A minibinder against an Actinomycetes replication initiation protein

Target, a replication initiation protein from Actinomycetes (possibly a single domain): MIVETSTPSSDWEQLWLPLRPLASDDLKAGIYRHTRPQALGKRYIETNPRAMSNLLVVDIDHEDALLRALWDRPAWLPNAVVENPDNGHAHAVWALKEPVTRTEYARRKPLAYATAVTEALRRSVDGDQGYSGLITKNPTHESWNASWYTDKLYTLNELDEHLSTAGFMPPATWAKTRRKNPVGLGRNCSIFETARTWAYREVRHHFGDVQGLWTAINNQVHHL

Starting binder: DPLDFLSDDQKAKFQRGVAEGQAAADRGDEDATSQANQNIQGVMDEVADELRAALANGTASAEYREDVSEFVKHFISNVLAIAKKFKAQQ

Structure prediction before any mutation:
């Protein structure tokens, strides 16, 4: 028996995507659940299933994003970079060896650690602080300039070691401040996770109604 | 060709550095492999500086940025290939 060849690119497409991913060609027009084949045809796609994260993603809103992700940071090379060729902005993607559980029953220490590592990755490229990571540029869509660079799967500890040595890991007070003042960092994560959970519920009521689903998502985000 | 936008000097340096790095890696020569990688990185430094200067003064066209993006991909691919060859000799 031949075991399926495991690469981050193939695992993402075949295993890690949600069974019915959220996807959209235009985020302002709405985000809807699709079959996997349909979602893979959209410009934006749900990054991780609700229950777990296999990917850490940062948004690099600089015209030299590819240099920031690949040249400036060789020790923690992203598995993929998905570039907008029109403006040079990109999403950089790191794939985890072991996924982080995100359900309400998940232990909070691993999730908080993954969040801190993701913040360090963001700092290392001066990425967008407002990016939640819930929806990402679909690396298979023709409108992006996307490539997968390494098959390495990272542990959070490996990333932490590199990022700490380079001085990018956030201080312990960042975690305490985030918990005590969630509007800065925790609010963004909390708002999108709550909106995502609520959007799952609302999709059953608004399937095929683009404007209705978008309105429901926006209303939920505003009340958080 | 991902090297076509480079100056003749940059292209020659990059091609020579890649060839030297592959040969050094094949024979397990750590010092020569490191030197070749530094030479290739020197070309990448020049390209990065040139793009960043063009972005700062507003002269970077979308075509130029795409040329640089394809060169960065090519650079990474060659560095990883050299590293793989070197590791195979360990």
């Amino acid at each position: 028996m031949i075991v399926e060849t495991s690469t981050p690119s193939s695992d993402w497409e075949q295993l890690w995507l949600p069974l019915r991913p959220l996807a959209s060609d235009d985020l302002k027009a709405g985000i809807y659940r699709h079959t996997r084949p349909q979602a893979l045809g959209k410009r934006y796609i749900e990054t991780n299933p609700r229950a777990m994260s296999n990917l850490l993603v940062v948004d690099i809103d600089h015209e030299d994003a590819l240099l920031r992700a690949l040249w400036d940071r060789p020790a923690w090379l992203p598995n993929a970079v998905v570039e907008n060729p029109d403006n040079g902005h990109a999403h950089a993607v790191w794939a985890l060896k072991e996924p982080v559980t995100r359900t309400e029953y998940a232990r909070r220490k691993p999730l908080a650690y993954a969040t801190a590592v993701t913040e360090a990755l963001r700092r290392s490229v001066d990425g967008d602080q407002g990016y939640s990571g819930l929806i990402t540029k679909n690396p298979t869509h023709e409108s992006w300039n996307a490539s997968w660079y390494t098959d390495k799967l990272y542990t959070l500890n490996e990333l932490d070691e590199h990022l700490s040595t380079a001085g990018f890991m956030p201080p312990a007070t960042w975690a305490k401040t985030r918990r005590k003042n969630p509007v800065g960092l925790g609010r963004n994560c909390s708002i999108f996770e709550t909106a995502r959970t609520w959007a799952y519920r609302e999709v059953r009521h608004h399937f095929g109604d683009v404007q209705g689903l978008w309105t429901a998502i926006n209303n939920q985000v505003h009340h958080l | 060709d991902p090297l076509d936008f480079l100056s003749d000097d940059q292209k020659a340096k990059f091609q020579r550095g890649v060839a030297e790095g592959q040969a050094a890696a094949d024979r397990g020569d750590e010092d020569a492999t490191s030197q070749a990688n530094q030479n290739i990185q020197g070309v990448m430094d020049e390209v990065a500086d040139e793009l960043r200067a063009a972005l700062a003064n507003g002269t970077a066209s979308a075509e130029y940025r795409e040329d640089v993006s394809e060169f960065v991909k090519h650079f990474i691919s060659n560095v990883l290939a050299i590293a793989k060859k070197f590791k195979a000799q360990q």

Every structure and every effect on binding described here was computed, not measured.

Trial 1. The edit I76Y replaced an isoleucine on binder helix 3 that lay against target Leu70, Leu77 and Tyr149. Versus the starting design, I76Y was predicted to bind better, and it became the current lead. Tyr76 kept those contacts and added a hydrogen bond to the backbone of target Leu70, although binder Val72 lost touch with that leucine. The ring probably suited the nonpolar patch while its hydroxyl found a polar partner.

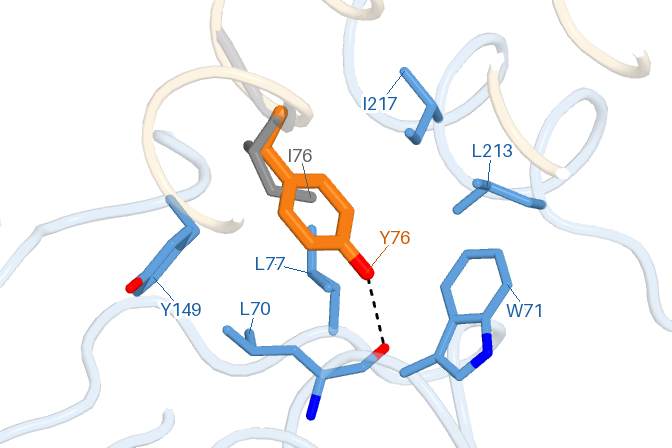
I76Y beside target Leu70, Leu77 and Tyr149, with the old binder overlaid on the new pose (old side chain gray, new orange, target residues blue). Each close-up shows one of several predicted models, with close polar atoms joined by dashes; the description keeps to bonds found in a majority of the models.

Trial 2. R52Q, E66K and Y76A were made together. Binder Arg52, on helix 2, formed salt bridges with target Asp64 and Asp72, Glu66 hydrogen-bonded to target Asn145, and Tyr76 covered the nonpolar patch. Summary for these edits: a large predicted setback, and they were dropped. The binder could not be placed reliably. Losing both the salt bridges and the ring may have been responsible.

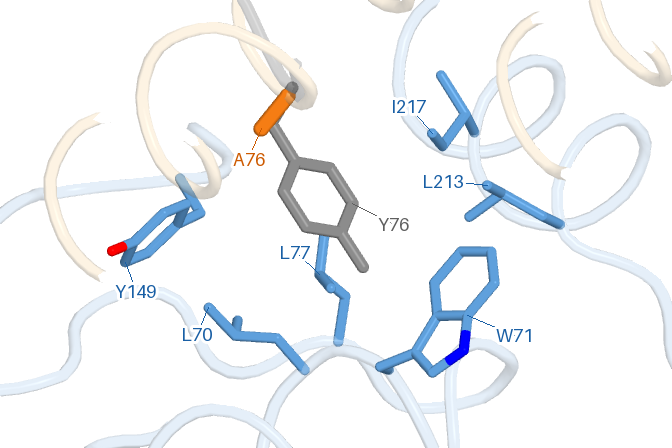
Y76A overlaid on the earlier pose, near target Leu70, Leu77 and Tyr149.

Trial 3. D45L, E66M and K73L replaced binder residues that hydrogen-bonded to target Trp71, to Asn145, and to Asn145 and Ser147, respectively. If the binder took on these edits, its engagement with the target was expected to be impaired, so the current lead stayed. In a different pose, Leu45 still met Trp71, Met66 only grazed target Leu66 and Asn145, and Leu73 rested on target Leu70 and Tyr149. Nonpolar contact apparently did not repay the lost hydrogen bonds.

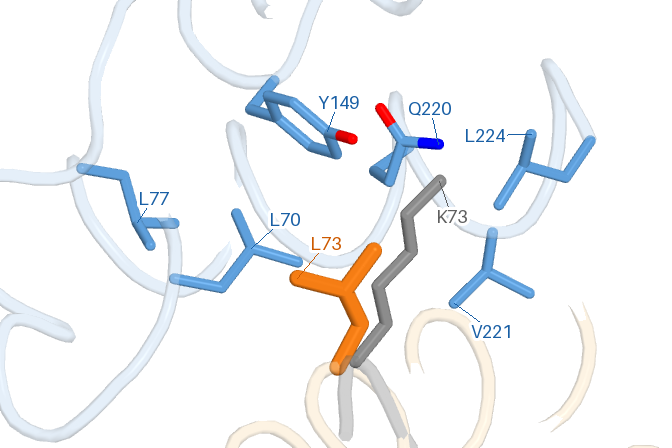
K73L near target Leu70, Leu77 and Tyr149, with the old binder overlaid.

Trial 4. Q22R changed a glutamine on binder helix 1 that had no lasting contact with the target. As for Q22R, the binder ended up with about the same predicted binding, and the edit was not kept. Arg22 also stayed clear of the target, presumably leaving its charge without a partner there.

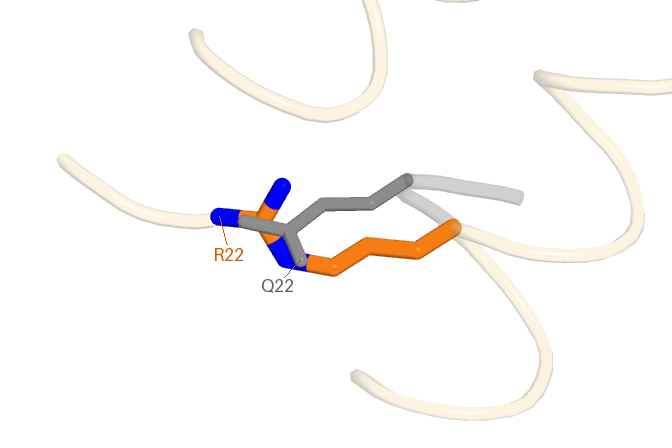
Q22R, with no target residue near enough to draw.

Trial 5. S69E, K73L and Y76F altered binder helix 3, where Ser69 hydrogen-bonded to target Glu83, Lys73 to Asn145 and Ser147, and Tyr76 to the Leu70 backbone. Versus the current lead, the variant was predicted to bind far worse and was discarded. No dependable pose emerged. The edits removed hydrogen-bond donors and may have set a new carboxylate against Glu83, but their effects could not be separated.

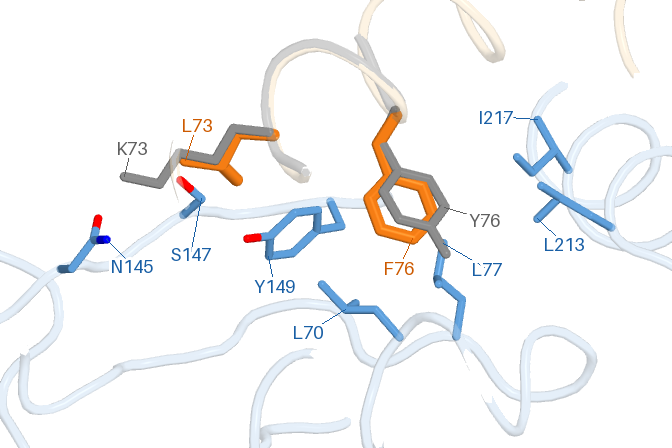
Y76F and K73L overlaid on the earlier pose, near target Leu70, Asn145, Ser147 and Tyr149.

Trial 6. D1S, S69Q and K84F came next. Of the old binder residues, only Ser69 steadily engaged the target, through Glu83. Summary for this set: a large setback in predicted binding, leaving the current lead unchanged. The modelled placement was unreliable. Glutamine may have been too long for the serine's niche, though the other edits could have contributed.

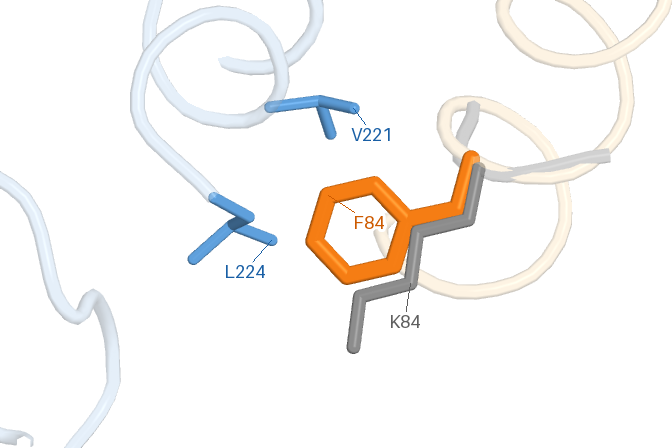
K84F overlaid on the earlier pose, near target Val221 and Leu224.

Trial 7. Y76T shrank the binder tyrosine bonded to the target Leu70 backbone, and N78T changed a helix 3 residue outside the interface. With these edits, engagement with the target was expected to be enhanced, and both entered the current lead. The binder moved, with Thr76 touching target Leu77 and Tyr149. Binder Val72 gained contact with target Leu67 and Leu70, and Lys73 with target Leu66, while the hydrogen bonds from Asp45 to target Trp71 and from Lys73 to target Ser147 disappeared. The tyrosine's hydrogen bond was thus dispensable. A smaller residue may have let helix 3 settle differently, but neither edit was tested alone.

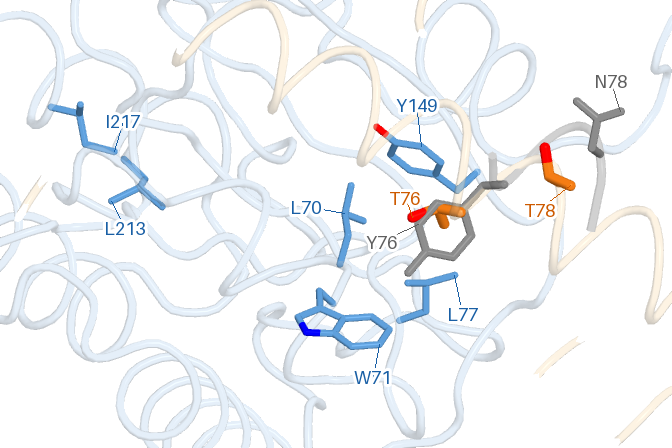
Y76T and N78T, with target Leu70, Leu77 and Tyr149.

Trial 8. Q15E, L51Y and A53K were combined. Binder Leu51, on helix 2, lay against target Leu67, whereas Gln15 and Ala53 had no regular partner on the target. As for this trio, the binder ended up binding better in the prediction, and all were carried forward. Tyr51 hydrogen-bonded to the backbone of target Glu63 and leaned on Asp64. Binder Val68 now reached Leu67, and Glu66 withdrew from target Pro85 and the like-charged Glu83. Tyrosine plausibly suited this polar loop, although it was not isolated from the non-contacting Glu15 and Lys53.

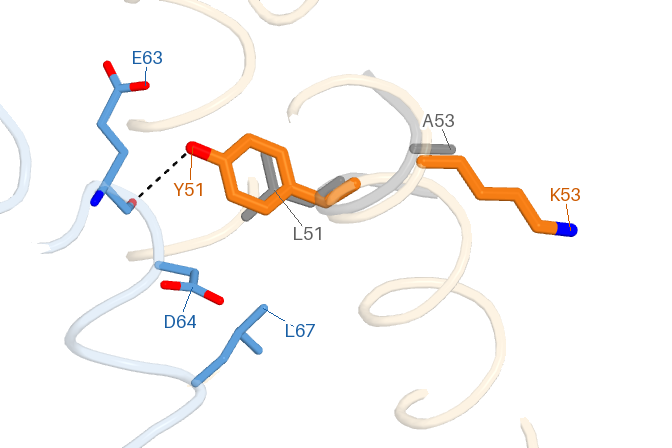
L51Y and A53K, with target Glu63, Asp64 and Leu67.

Trial 9. K73F replaced the binder lysine that by now formed a salt bridge with target Glu83 and touched Leu66 and Tyr149. Versus the current lead, K73F was predicted to bind worse and was rejected. Phe73 contacted target Leu66, Glu83, Asn145, Ser147 and Tyr149, but the binder shifted, losing the salt bridge between its Arg65 and target Glu63 and the contact between its Val68 and target Leu67. Broader contact apparently could not replace a positive charge beside Glu83.

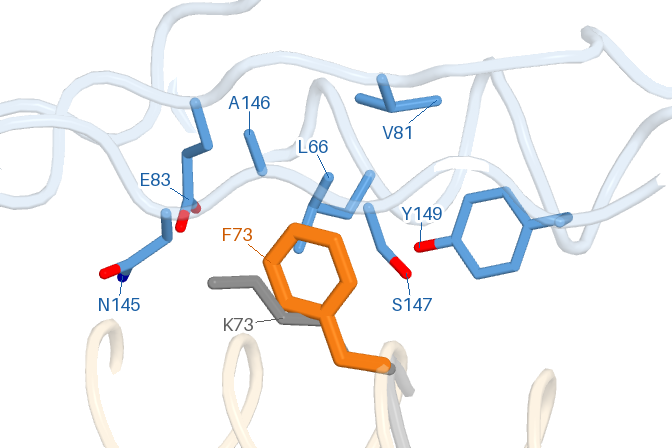
K73F among target Leu66, Glu83, Asn145, Ser147 and Tyr149, with the old binder overlaid.

Trial 10. R52W, S77T and L80M changed binder Arg52, which paired with target Asp64 and Asp72, Ser77, which brushed target Tyr149, and Leu80, which lay on target Leu77 and Tyr149. Summary for the combination: a large predicted setback, and it was not adopted. Trp52 hydrogen-bonded to Asp64 and spread over target Leu67, Trp71, Val203, Arg204 and Phe207. Thr77 rested on Tyr149, and Met80 kept only Leu77. The lost salt bridges probably outweighed the added surface, though the edits were not separated.

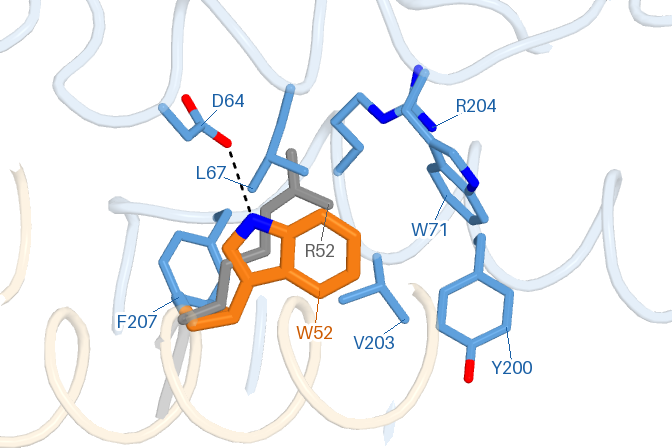
R52W near target Asp64, Leu67, Trp71 and Phe207, with the old binder overlaid.

Trial 11. A48L, E66R and S69H each introduced a larger side chain. Binder Ala48 sat against target Leu67, Glu66 no longer had a steady partner, and Ser69 touched target Leu66 and hydrogen-bonded to Glu83. With these edits, engagement was expected to be severely impaired, so the current lead was retained. The prediction gave no trustworthy arrangement. Crowding at position 48 or 69 was a possible cause.

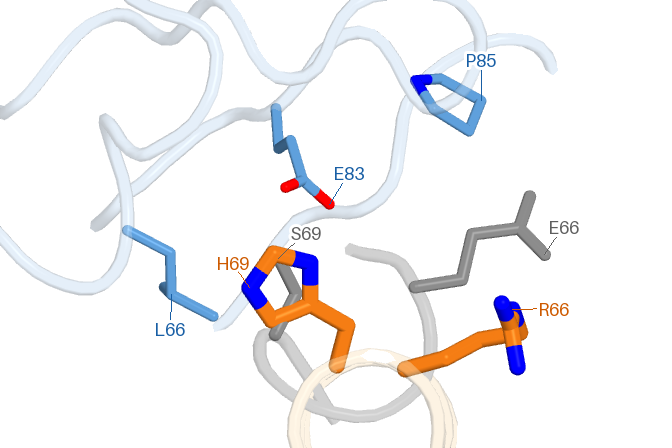
S69H and E66R, with target Leu66, Glu83 and Pro85.

Trial 12. L55N, V72F and K73N replaced binder Leu55, which lay along target Glu63 and Asp64, Val72, which nestled among target Leu66, Leu67 and Leu70, and Lys73, the partner of target Glu83. As for these edits, the binder ended up with far worse predicted binding, and none was kept. Its position on the target was uncertain. Phenylalanine may have overfilled the valine's site, and asparagine could not supply the lysine's charge.

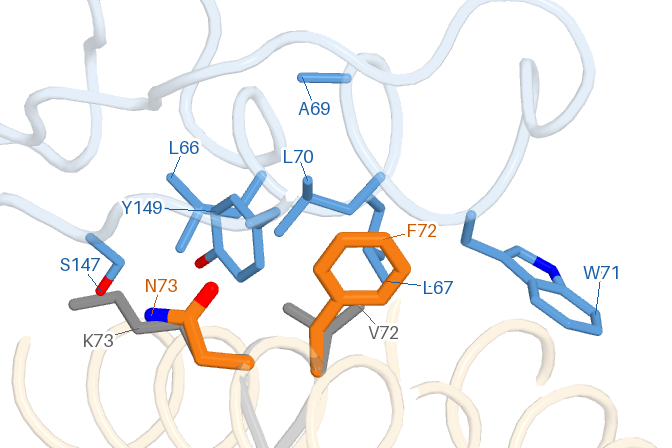
V72F and K73N overlaid on the earlier pose, near target Leu66, Leu67, Leu70 and Tyr149.

Trial 13. E70D shortened a glutamate on binder helix 3 that lay near the like charge of target Glu83. Versus the current lead, E70D was predicted to bind about equally well and was not taken up. Asp70 had no persistent target contact, suggesting that any repulsion it relieved had been minor.

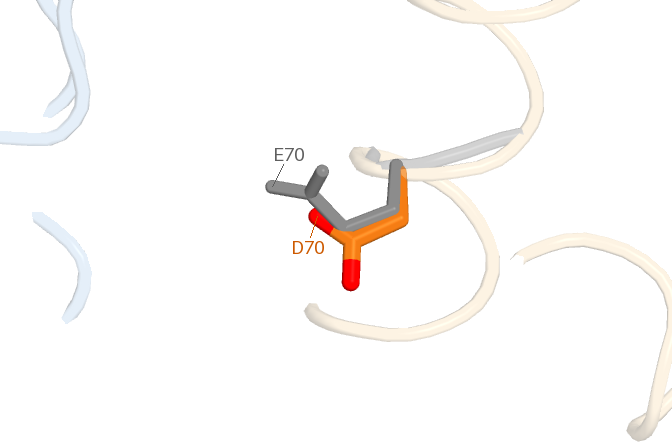
E70D with the old binder overlaid and no target residue near enough to draw.

Trial 14. D45F, E70L and T76I changed binder Asp45, against target Trp71, Glu70, near target Glu83, and Thr76, against target Leu77 and Tyr149. Summary for these edits: a predicted setback, and they were set aside. Phe45 still touched Trp71, binder Leu70 made no lasting contact, and Ile76 additionally reached target Leu70. The binder moved, and its Leu80 lost Tyr149. These contacts did not clearly explain the decline.

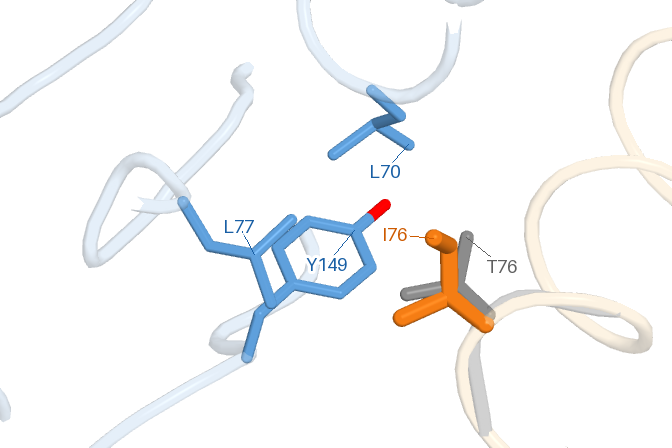
T76I beside target Leu70, Leu77 and Tyr149, with the old binder overlaid.

Trial 15. R52Y and R65W replaced binder arginines. Arg52 paired with target Asp64 and Asp72, while Arg65, on helix 3, paired with target Glu63 and hydrogen-bonded to the backbone of Pro85 and Asp86. With both edits, engagement was expected to be greatly impaired, and the current lead stood. No credible pose was found. Neutral rings probably could not serve these acidic surroundings, though either edit might have dominated.

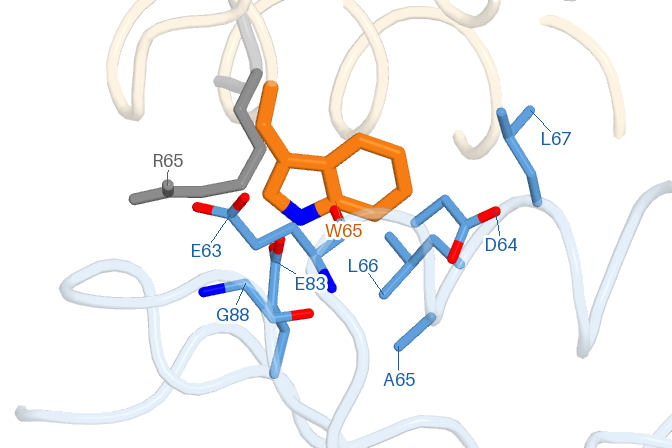
R65W overlaid on the earlier pose, near target Glu63, Asp64, Glu83 and Gly88.

Trial 16. D45E lengthened the aspartate on binder helix 2 that rested against target Trp71. As for D45E, the binder ended up with predicted binding much as before, and the edit was not retained. Glu45 made the same contact, suggesting that the exact length mattered little.

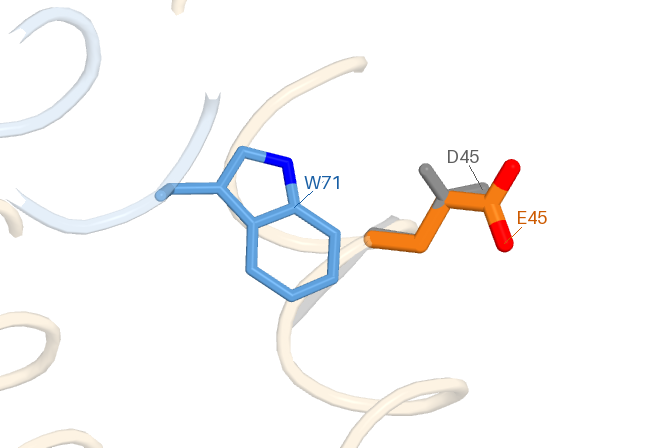
D45E beside target Trp71.

The best design overall came from trial 8 and differed from the start by Q15E, L51Y, A53K, I76T and N78T. It was predicted to bind far better than the starting binder, with a confidently modelled interface.

Final binder: DPLDFLSDDQKAKFERGVAEGQAAADRGDEDATSQANQNIQGVMDEVADEYRKALANGTASAEYREDVSEFVKHFTSTVLAIAKKFKAQQ

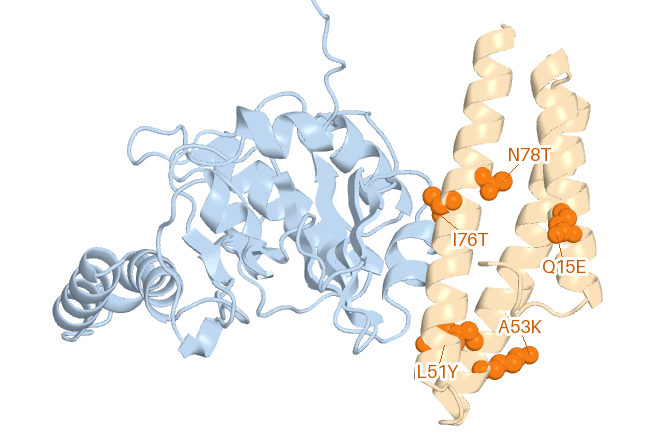
The final complex, with the target pale blue, the binder pale orange and the side chains that differ from the start as orange spheres.

The predictions favored a binder that met this target's acidic residues with positive charge: Arg52 for target Asp64 and Asp72, Arg65 for Glu63 and the nearby loop backbone, and Lys73 for Glu83. Binder Ser69 also hydrogen-bonded to Glu83, and Tyr51 to the Glu63 backbone, with Leu55 alongside. Compact nonpolar side chains at binder positions 48, 68 and 72 covered the target's Leu66, Leu67 and Leu70 patch. Binder Gln41, Met44, Asp45 and Phe75 flanked target Trp71, while Thr76 and Leu80 lay on target Leu77 and Tyr149. At position 76, tyrosine was preferred to isoleucine, and threonine, together with Thr78, to tyrosine.

The predictions argued against neutral replacements for binder Arg52, Arg65 or Lys73, even those that touched more of the target, and against larger side chains at positions 48, 69 and 72. Of these warnings, only the one for Lys73 rested on an isolated edit.